# Mutating a minibinder against a bacterial amidase

A tryptophan on a target loop is the most distinctive residue of this site, offering a broad aromatic face for a binder to lean against. The target is a bacterial N-acetylmuramoyl-L-alanine amidase, a type of enzyme that cleaves cell wall peptidoglycan, and the binder is a 64-residue miniprotein. All structures and outcomes here are computed, and none is an experimental measurement.

Target sequence: MTLRIENHKLVGDQVSHRDTPNRGGAMTPSYLVLHYTAGRSLESSVESLCTRKPQGNASAHLVLGRDGRIVQLAPFNIVTWHAGVSQWAGLVGLNSHSIGIEMDNAGLLKRVGSQYQAWFGKAYPEDEVLMAAHRNGGPVSPWHTYSEVQIERAIELADLLVEHYGLKDVLGHEDIAPGRKSDPGPAFPLAALKSRVLGREDDSPPRYVVTASSLNIRKGPDASFEPVAAALRKGTEVFLLEARDRWSLVEVVSNAEVEGWVSNSFIAAVAAPRAAHASPPEATAGEKASGRSARSAAREPAEKKARRAKKHRPAKNA

Starting binder: MRKIRSKKEEELFLDLWHLDYPFDEIFEILDYGEEYFDNNDISKYKLTKERIEVIKKLLKSLKE

Predicted starting complex, target first:
Amino acid sequence: MTLRIENHKLVGDQVSHRDTPNRGGAMTPSYLVLHYTAGRSLESSVESLCTRKPQGNASAHLVLGRDGRIVQLAPFNIVTWHAGVSQWAGLVGLNSHSIGIEMDNAGLLKRVGSQYQAWFGKAYPEDEVLMAAHRNGGPVSPWHTYSEVQIERAIELADLLVEHYGLKDVLGHEDIAPGRKSDPGPAFPLAALKSRVLGREDDSPPRYVVTASSLNIRKGPDASFEPVAAALRKGTEVFLLEARDRWSLVEVVSNAEVEGWVSNSFIAAVAAPRAAHASPPEATAGEKASGRSARSAAREPAEKKARRAKKHRPAKNA
Amino acid sequence: MRKIRSKKEEELFLDLWHLDYPFDEIFEILDYGEEYFDNNDISKYKLTKERIEVIKKLLKSLKE
């Protein structure tokens, strides 16, 4: 069954609903913001986002599982508390202006011995790990990849929401709160999603380097596909065009005619010389300068702007 | 590897992540406990004093 929206609620295959008490008032969404949960499962994240907590309340509109299941927590025209202290395109506090999707993904991993582990101790196979520098800066780190089903589902959701609400842009939490948040992270193909959904060309894709002495570059995203060219040598730089669960589509920096799929295990990001680069550029500069002060509860009792705080009253100061 | 954190500790981690904390800070908060708030510049966070006290109580209960 094709996904559709009826009275601000999602209808379709693998869609369920569970109302969160962590919600504000009515709003008209202008943006879509993508997140990873940093959690171990769809179910645990839904439980967390639907529970009031004395330490503070959080929520989102949708939670998207690795198998394509979707749980909607609030109607799309109701404020949820997903964006925190945030800024974009002259707006402060994106909760009142955006739809939030939490994607079930462990996020940043840590190398422990020969394994890559989430903060909760689960190890992930090496081919479910992307070695990348975040485009906002920082060291090359291991990131949990998104499943192919999850990526296709996210694109389908974004396309539907952008068309239905006339959304202006699709953003990561990392775009609107770059000093504090790293989601959806370099493993999510945000640039590719924006190109397909908004129709705009993206900036240059991030650079990666081949870490194996010899790396096959293939016609498709697994080892059964034939190579498209001679194997890449260690130190070959490529542009990451699309990251998937175990494989990524890349293009050789020095030879754009060579494009194909490589195993995630054998590429790593070149450390990003990240500065003010963002779309739009002012948001990046503003984010560095204002992220922390804008975060503090412009919502002084409640994480809000004066007018909008009363109206969009997110979790905040509760 | 072996799970190194209790269920309540995992819940607090997720709560902090969803409340806009970066991973690095969450790990430090969980590992140092209440001391984190004594030894770090918390003015860079937009936390109410009430929420800080709730978090401190939770951290204390995790060490029991």

That tryptophan is W119, and the binder's R5, E10, F13, L14 and F27 start out around it. Further along the binder's first helix, W17 meets the target's Y36, A38, K181 and D183. The binder loop that follows runs past the target's R180, while the fourth helix lies against the target's P54, Q55 and G56.

Each step makes one mutation in the parent sequence, meaning the best design so far, and is judged against it.

## Step 1: P22N

P22N gives a better predicted binder and becomes the parent sequence. The proline, in the loop after helix 1, rests against the target's R180, whereas asparagine only grazes G179 and R180. Meanwhile, R180 switches its salt bridge from the binder's D20 to E25, and D20 loses contact with the target's K181. Removing proline's backbone restraint may let the loop settle more comfortably.

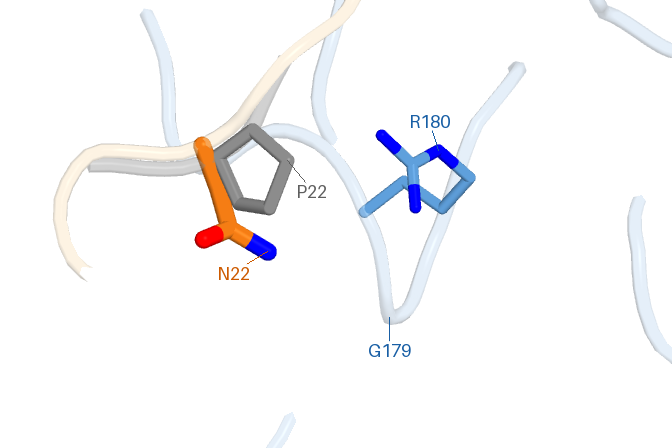
P22N beside the target's G179 and R180, with the old side chain gray, the new one orange and target residues blue. Each close-up shows one of several predicted models, with close polar atoms joined by dashes; the text follows the consensus of the predictions, so the two can differ.

## Step 2: W17L

Leucine at binder position 17 makes a poorer predicted binder, so tryptophan stays. W17 fits among the target's Y36, A38, K181 and D183 and hydrogen bonds to the Y36 backbone. Leucine keeps only the main-chain hydrogen bond to K181, and the binder shifts on the target. It probably lacks both the reach and the polar group this spot calls for.

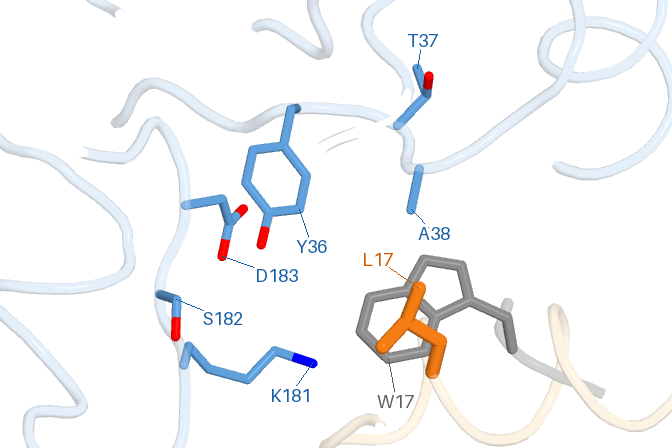
W17L with the target's Y36, T37, A38 and K181 to D183.

## Step 3: D20G

With D20G the design is a better predicted binder, and the mutation is carried forward. The loop aspartate touches the target's G84 and hydrogen bonds to the V85 backbone, while its own main chain bonds to R180. Glycine merely brushes R180 and K181. Elsewhere, the binder's I4 reaches the target's W119, and F23 leaves the target's Y36.

The lost bonds do not explain an improvement. Glycine may suit the turn's geometry, or spare the cost of stripping water from a carboxylate.

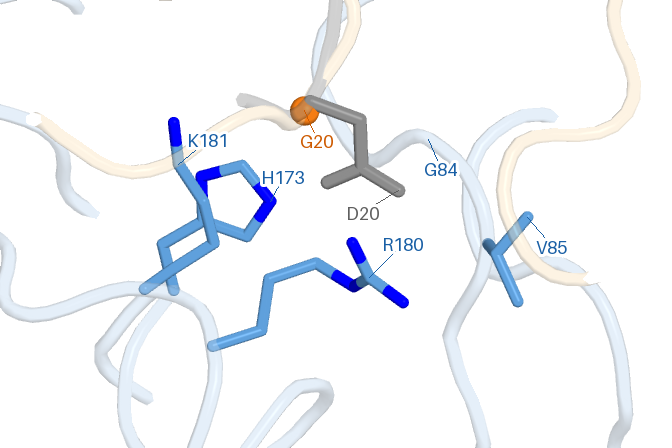
D20G near the target's G84, V85, H173, R180 and K181.

## Step 4: N22S

N22S leaves predicted binding about the same and is not kept. In the current parent sequence, N22 hydrogen bonds to the backbone of the target's R180, while serine simply lies against that residue. The bond appears dispensable, which fits the idea that step 1 owes more to removing proline than to adding asparagine.

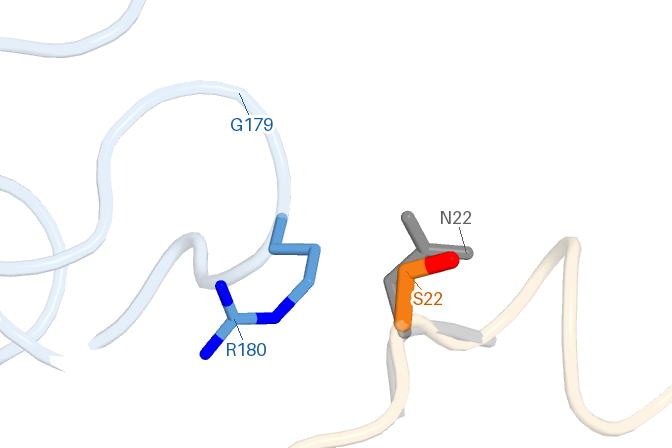
N22S next to the target's G179 and R180.

## Step 5: H18Y

Tyrosine in place of H18 is a comparable predicted binder, and histidine remains. This helix 1 histidine contacts the target's T37, L49 and A58. Tyrosine holds on to L49 and A58 and hydrogen bonds to the T37 backbone. There seems to be room for a larger ring, but little reward for it.

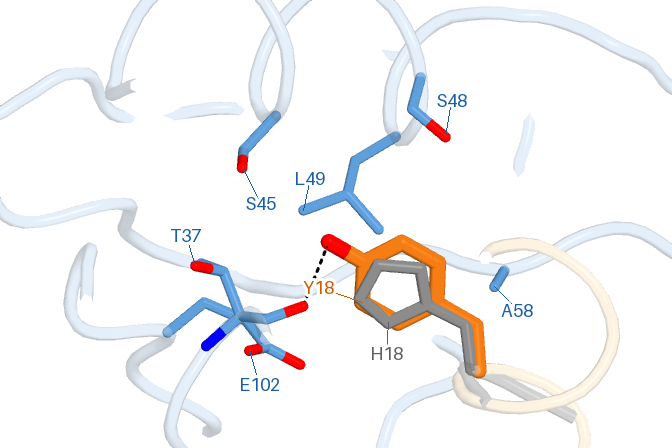
H18Y among the target's T37, L49, A58 and E102.

## Step 6: V54I

The V54I variant is neither a better nor a poorer predicted binder, so the parent sequence stands. From helix 4, valine and isoleucine both meet the target's P54 and Q55. The two branched, nonpolar side chains apparently do the same job, and the extra carbon finds no new partner.

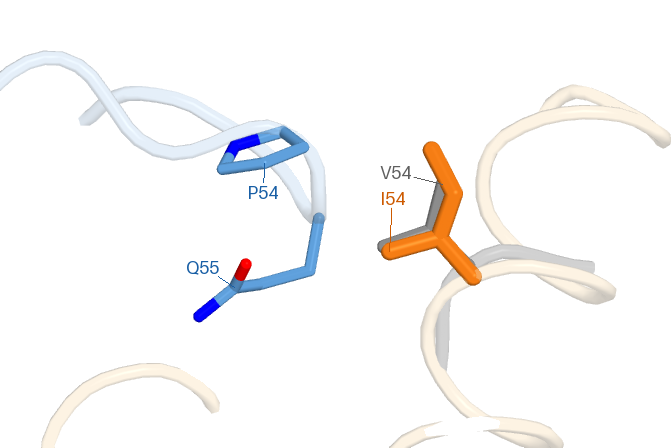
V54I against the target's P54 and Q55.

## Step 7: I4T

A poorer predicted binder results from I4T, which is dropped. I4, in the binder's N-terminal loop, lies against the target's W119, but threonine makes no consistent contact with the target. A shorter, more polar side chain is probably less suited to covering the indole ring.

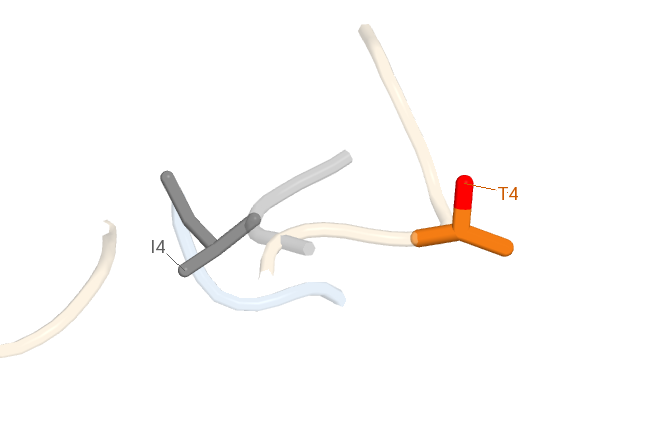
I4T, with the old binder laid onto the new pose and no target residue near enough to be drawn.

## Step 8: F13M

F13M is a poorer predicted binder, and phenylalanine is retained. Both side chains reach the target's W119 from helix 1, but the surroundings change. The binder's I4 loses W119, F23 loses the target's L108, and R2 replaces M1 at the target's K110 while also engaging A118. The rigid phenyl ring may organize this hydrophobic cluster in a way that flexible methionine cannot.

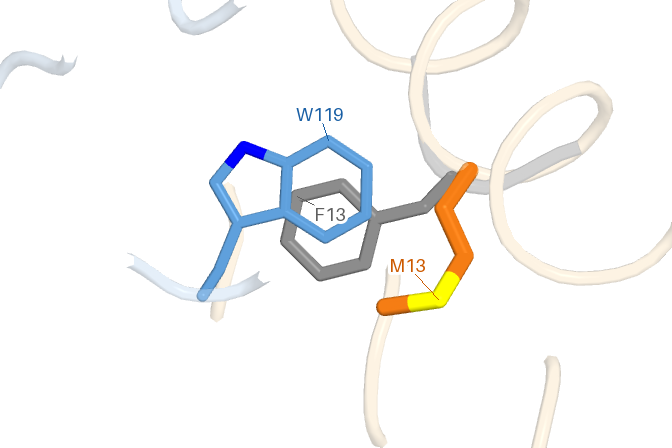
F13M beside the target's W119.

## Step 9: L19F

Predicted binding is essentially unchanged by L19F, so leucine stays. At the end of helix 1, L19 touches the target's G56, and phenylalanine spreads across Q55, G56 and N57. However, the binder's D15 no longer nestles against Q55, and H18 loses the target's T37. Those losses may offset the wider footprint.

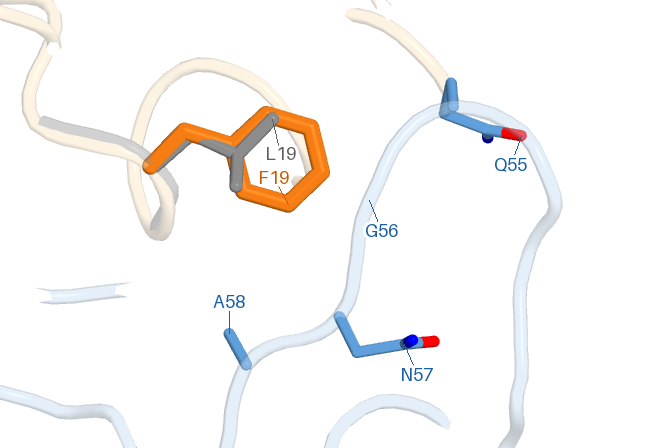
L19F along the target's Q55, G56, N57 and A58.

## Step 10: W17Y

Swapping W17 for tyrosine yields a poorer predicted binder and is not adopted. Tyrosine preserves contact with the target's Y36, A38 and K181, along with the main-chain bond to K181, and it hydrogen bonds to D183. The bond to the Y36 backbone disappears, as does the contact between the binder's H18 and the target's T37. Together with step 2, this suggests that the indole's shape and NH group fit in a way neither substitute reproduces.

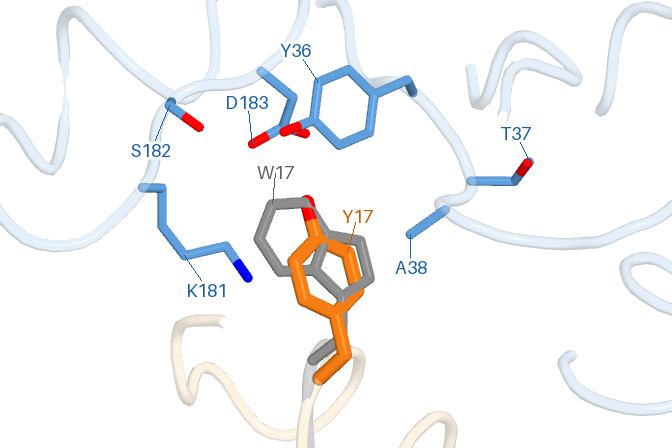
W17Y surrounded by the target's Y36, T37, A38 and K181 to D183.

## Step 11: R51N

R51N produces a better predicted binder and joins the parent sequence. The helix 4 arginine lies along the target's Q55 and G56. Asparagine keeps Q55 and hydrogen bonds to the P54 backbone, so a short amide may be a closer match for this loop. Removing a positive charge near the target's K53 could also help.

The binder's H18 loses the target's A58, and F27 loses W119. G20 gains a main-chain bond to the target's R180, but that also appears in steps 5, 6 and 7 without an improvement.

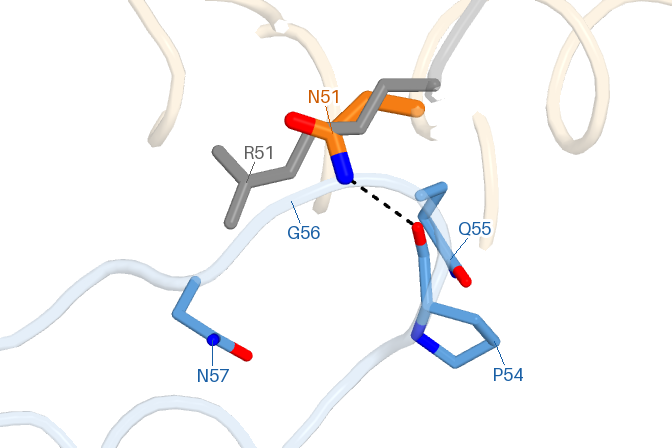
R51N facing the target's P54, Q55, G56 and N57.

## Step 12: Y21H

Y21H comes out as an equivalent predicted binder and is set aside. This loop position hydrogen bonds to the target's K181 through its main chain, which histidine does just as tyrosine does. The binder's M1 picks up contacts with the target's L109, K110 and W119, to no evident benefit.

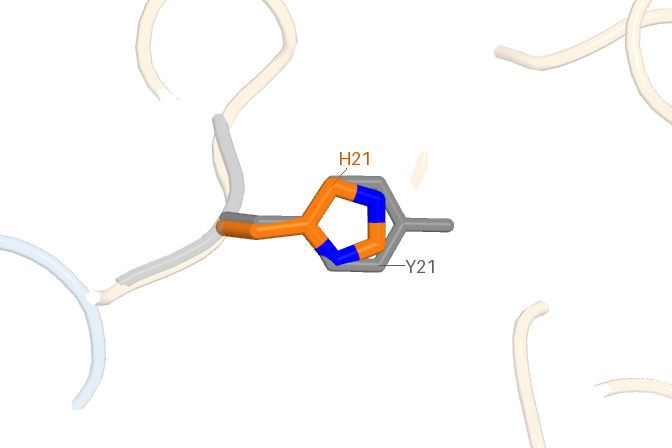
Y21H, with no target residue close enough to be drawn.

## Step 13: N51K

Lysine at position 51 makes the design a poorer predicted binder, so asparagine is kept. The bond to the backbone of the target's P54 vanishes, and lysine lies along Q55 and G56 much as arginine does. Both long, positive side chains trail asparagine, although these steps cannot separate the effects of length, charge and hydrogen bonding.

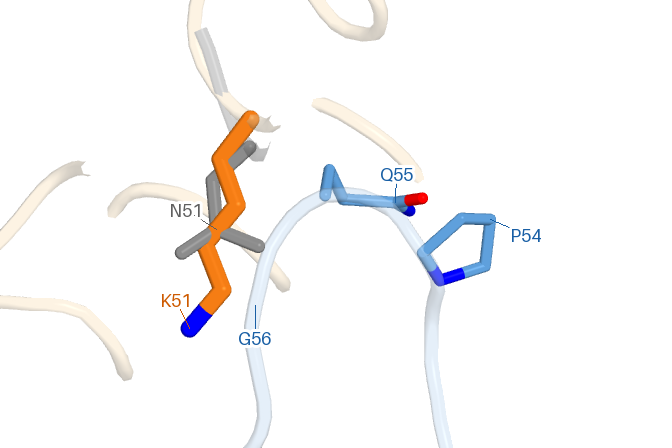
N51K alongside the target's P54, Q55 and G56.

## Step 14: H18D

H18D is about as good a predicted binder as the parent sequence and is not carried forward. Aspartate gives up histidine's contacts with the target's T37 and L49 and puts a negative charge near its E102, while the binder's M1 gains W119. The contacts would suggest a penalty and do not readily explain its absence. With step 5, this points to a tolerant position.

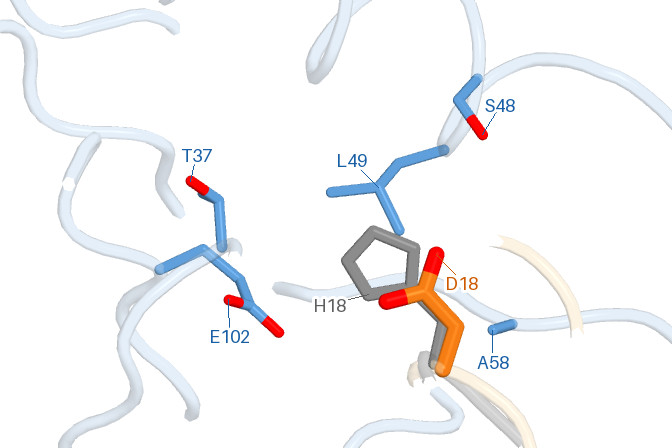
H18D near the target's T37, L49, A58 and E102.

## The resulting design

The best design overall carries D20G, P22N and R51N. It is a far better predicted binder than the starting sequence, and its interface is modelled with confidence.

Final binder: MRKIRSKKEEELFLDLWHLGYNFDEIFEILDYGEEYFDNNDISKYKLTKENIEVIKKLLKSLKE

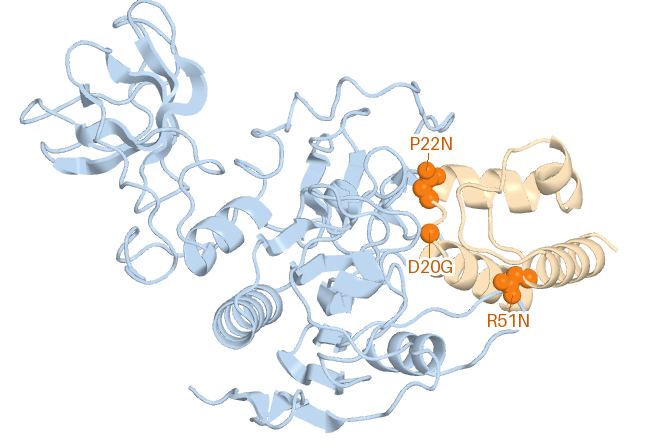
The whole final complex, with the target pale blue, the binder pale orange and side chains that differ from the start as orange spheres.

## What this target wants from a binder

The predictions favor tryptophan at binder position 17, tucked among the target's Y36, A38, K181 and D183 and hydrogen bonded to the nearby backbone. They also favor hydrophobic cover for the target's W119, notably isoleucine at 4 and phenylalanine at 13, with L14 and F23 alongside. Salt bridges from the binder's E10 and D15 to the target's R40 and K53 persist in the final model, though no step tests them.

In the binder loop passing the target's R180 and K181, main-chain hydrogen bonds do much of the contacting. Glycine is preferred at 20, and a small polar residue such as asparagine or serine at 22. Facing the target's P54 and Q55, the preference is for asparagine at 51, with valine or isoleucine at 54. Binder positions 18, 19 and 21 tolerate the substitutions tried.

The choices that fare less well in the predictions are threonine at 4, methionine at 13, leucine or tyrosine at 17, aspartate at 20, proline at 22, and arginine or lysine at 51.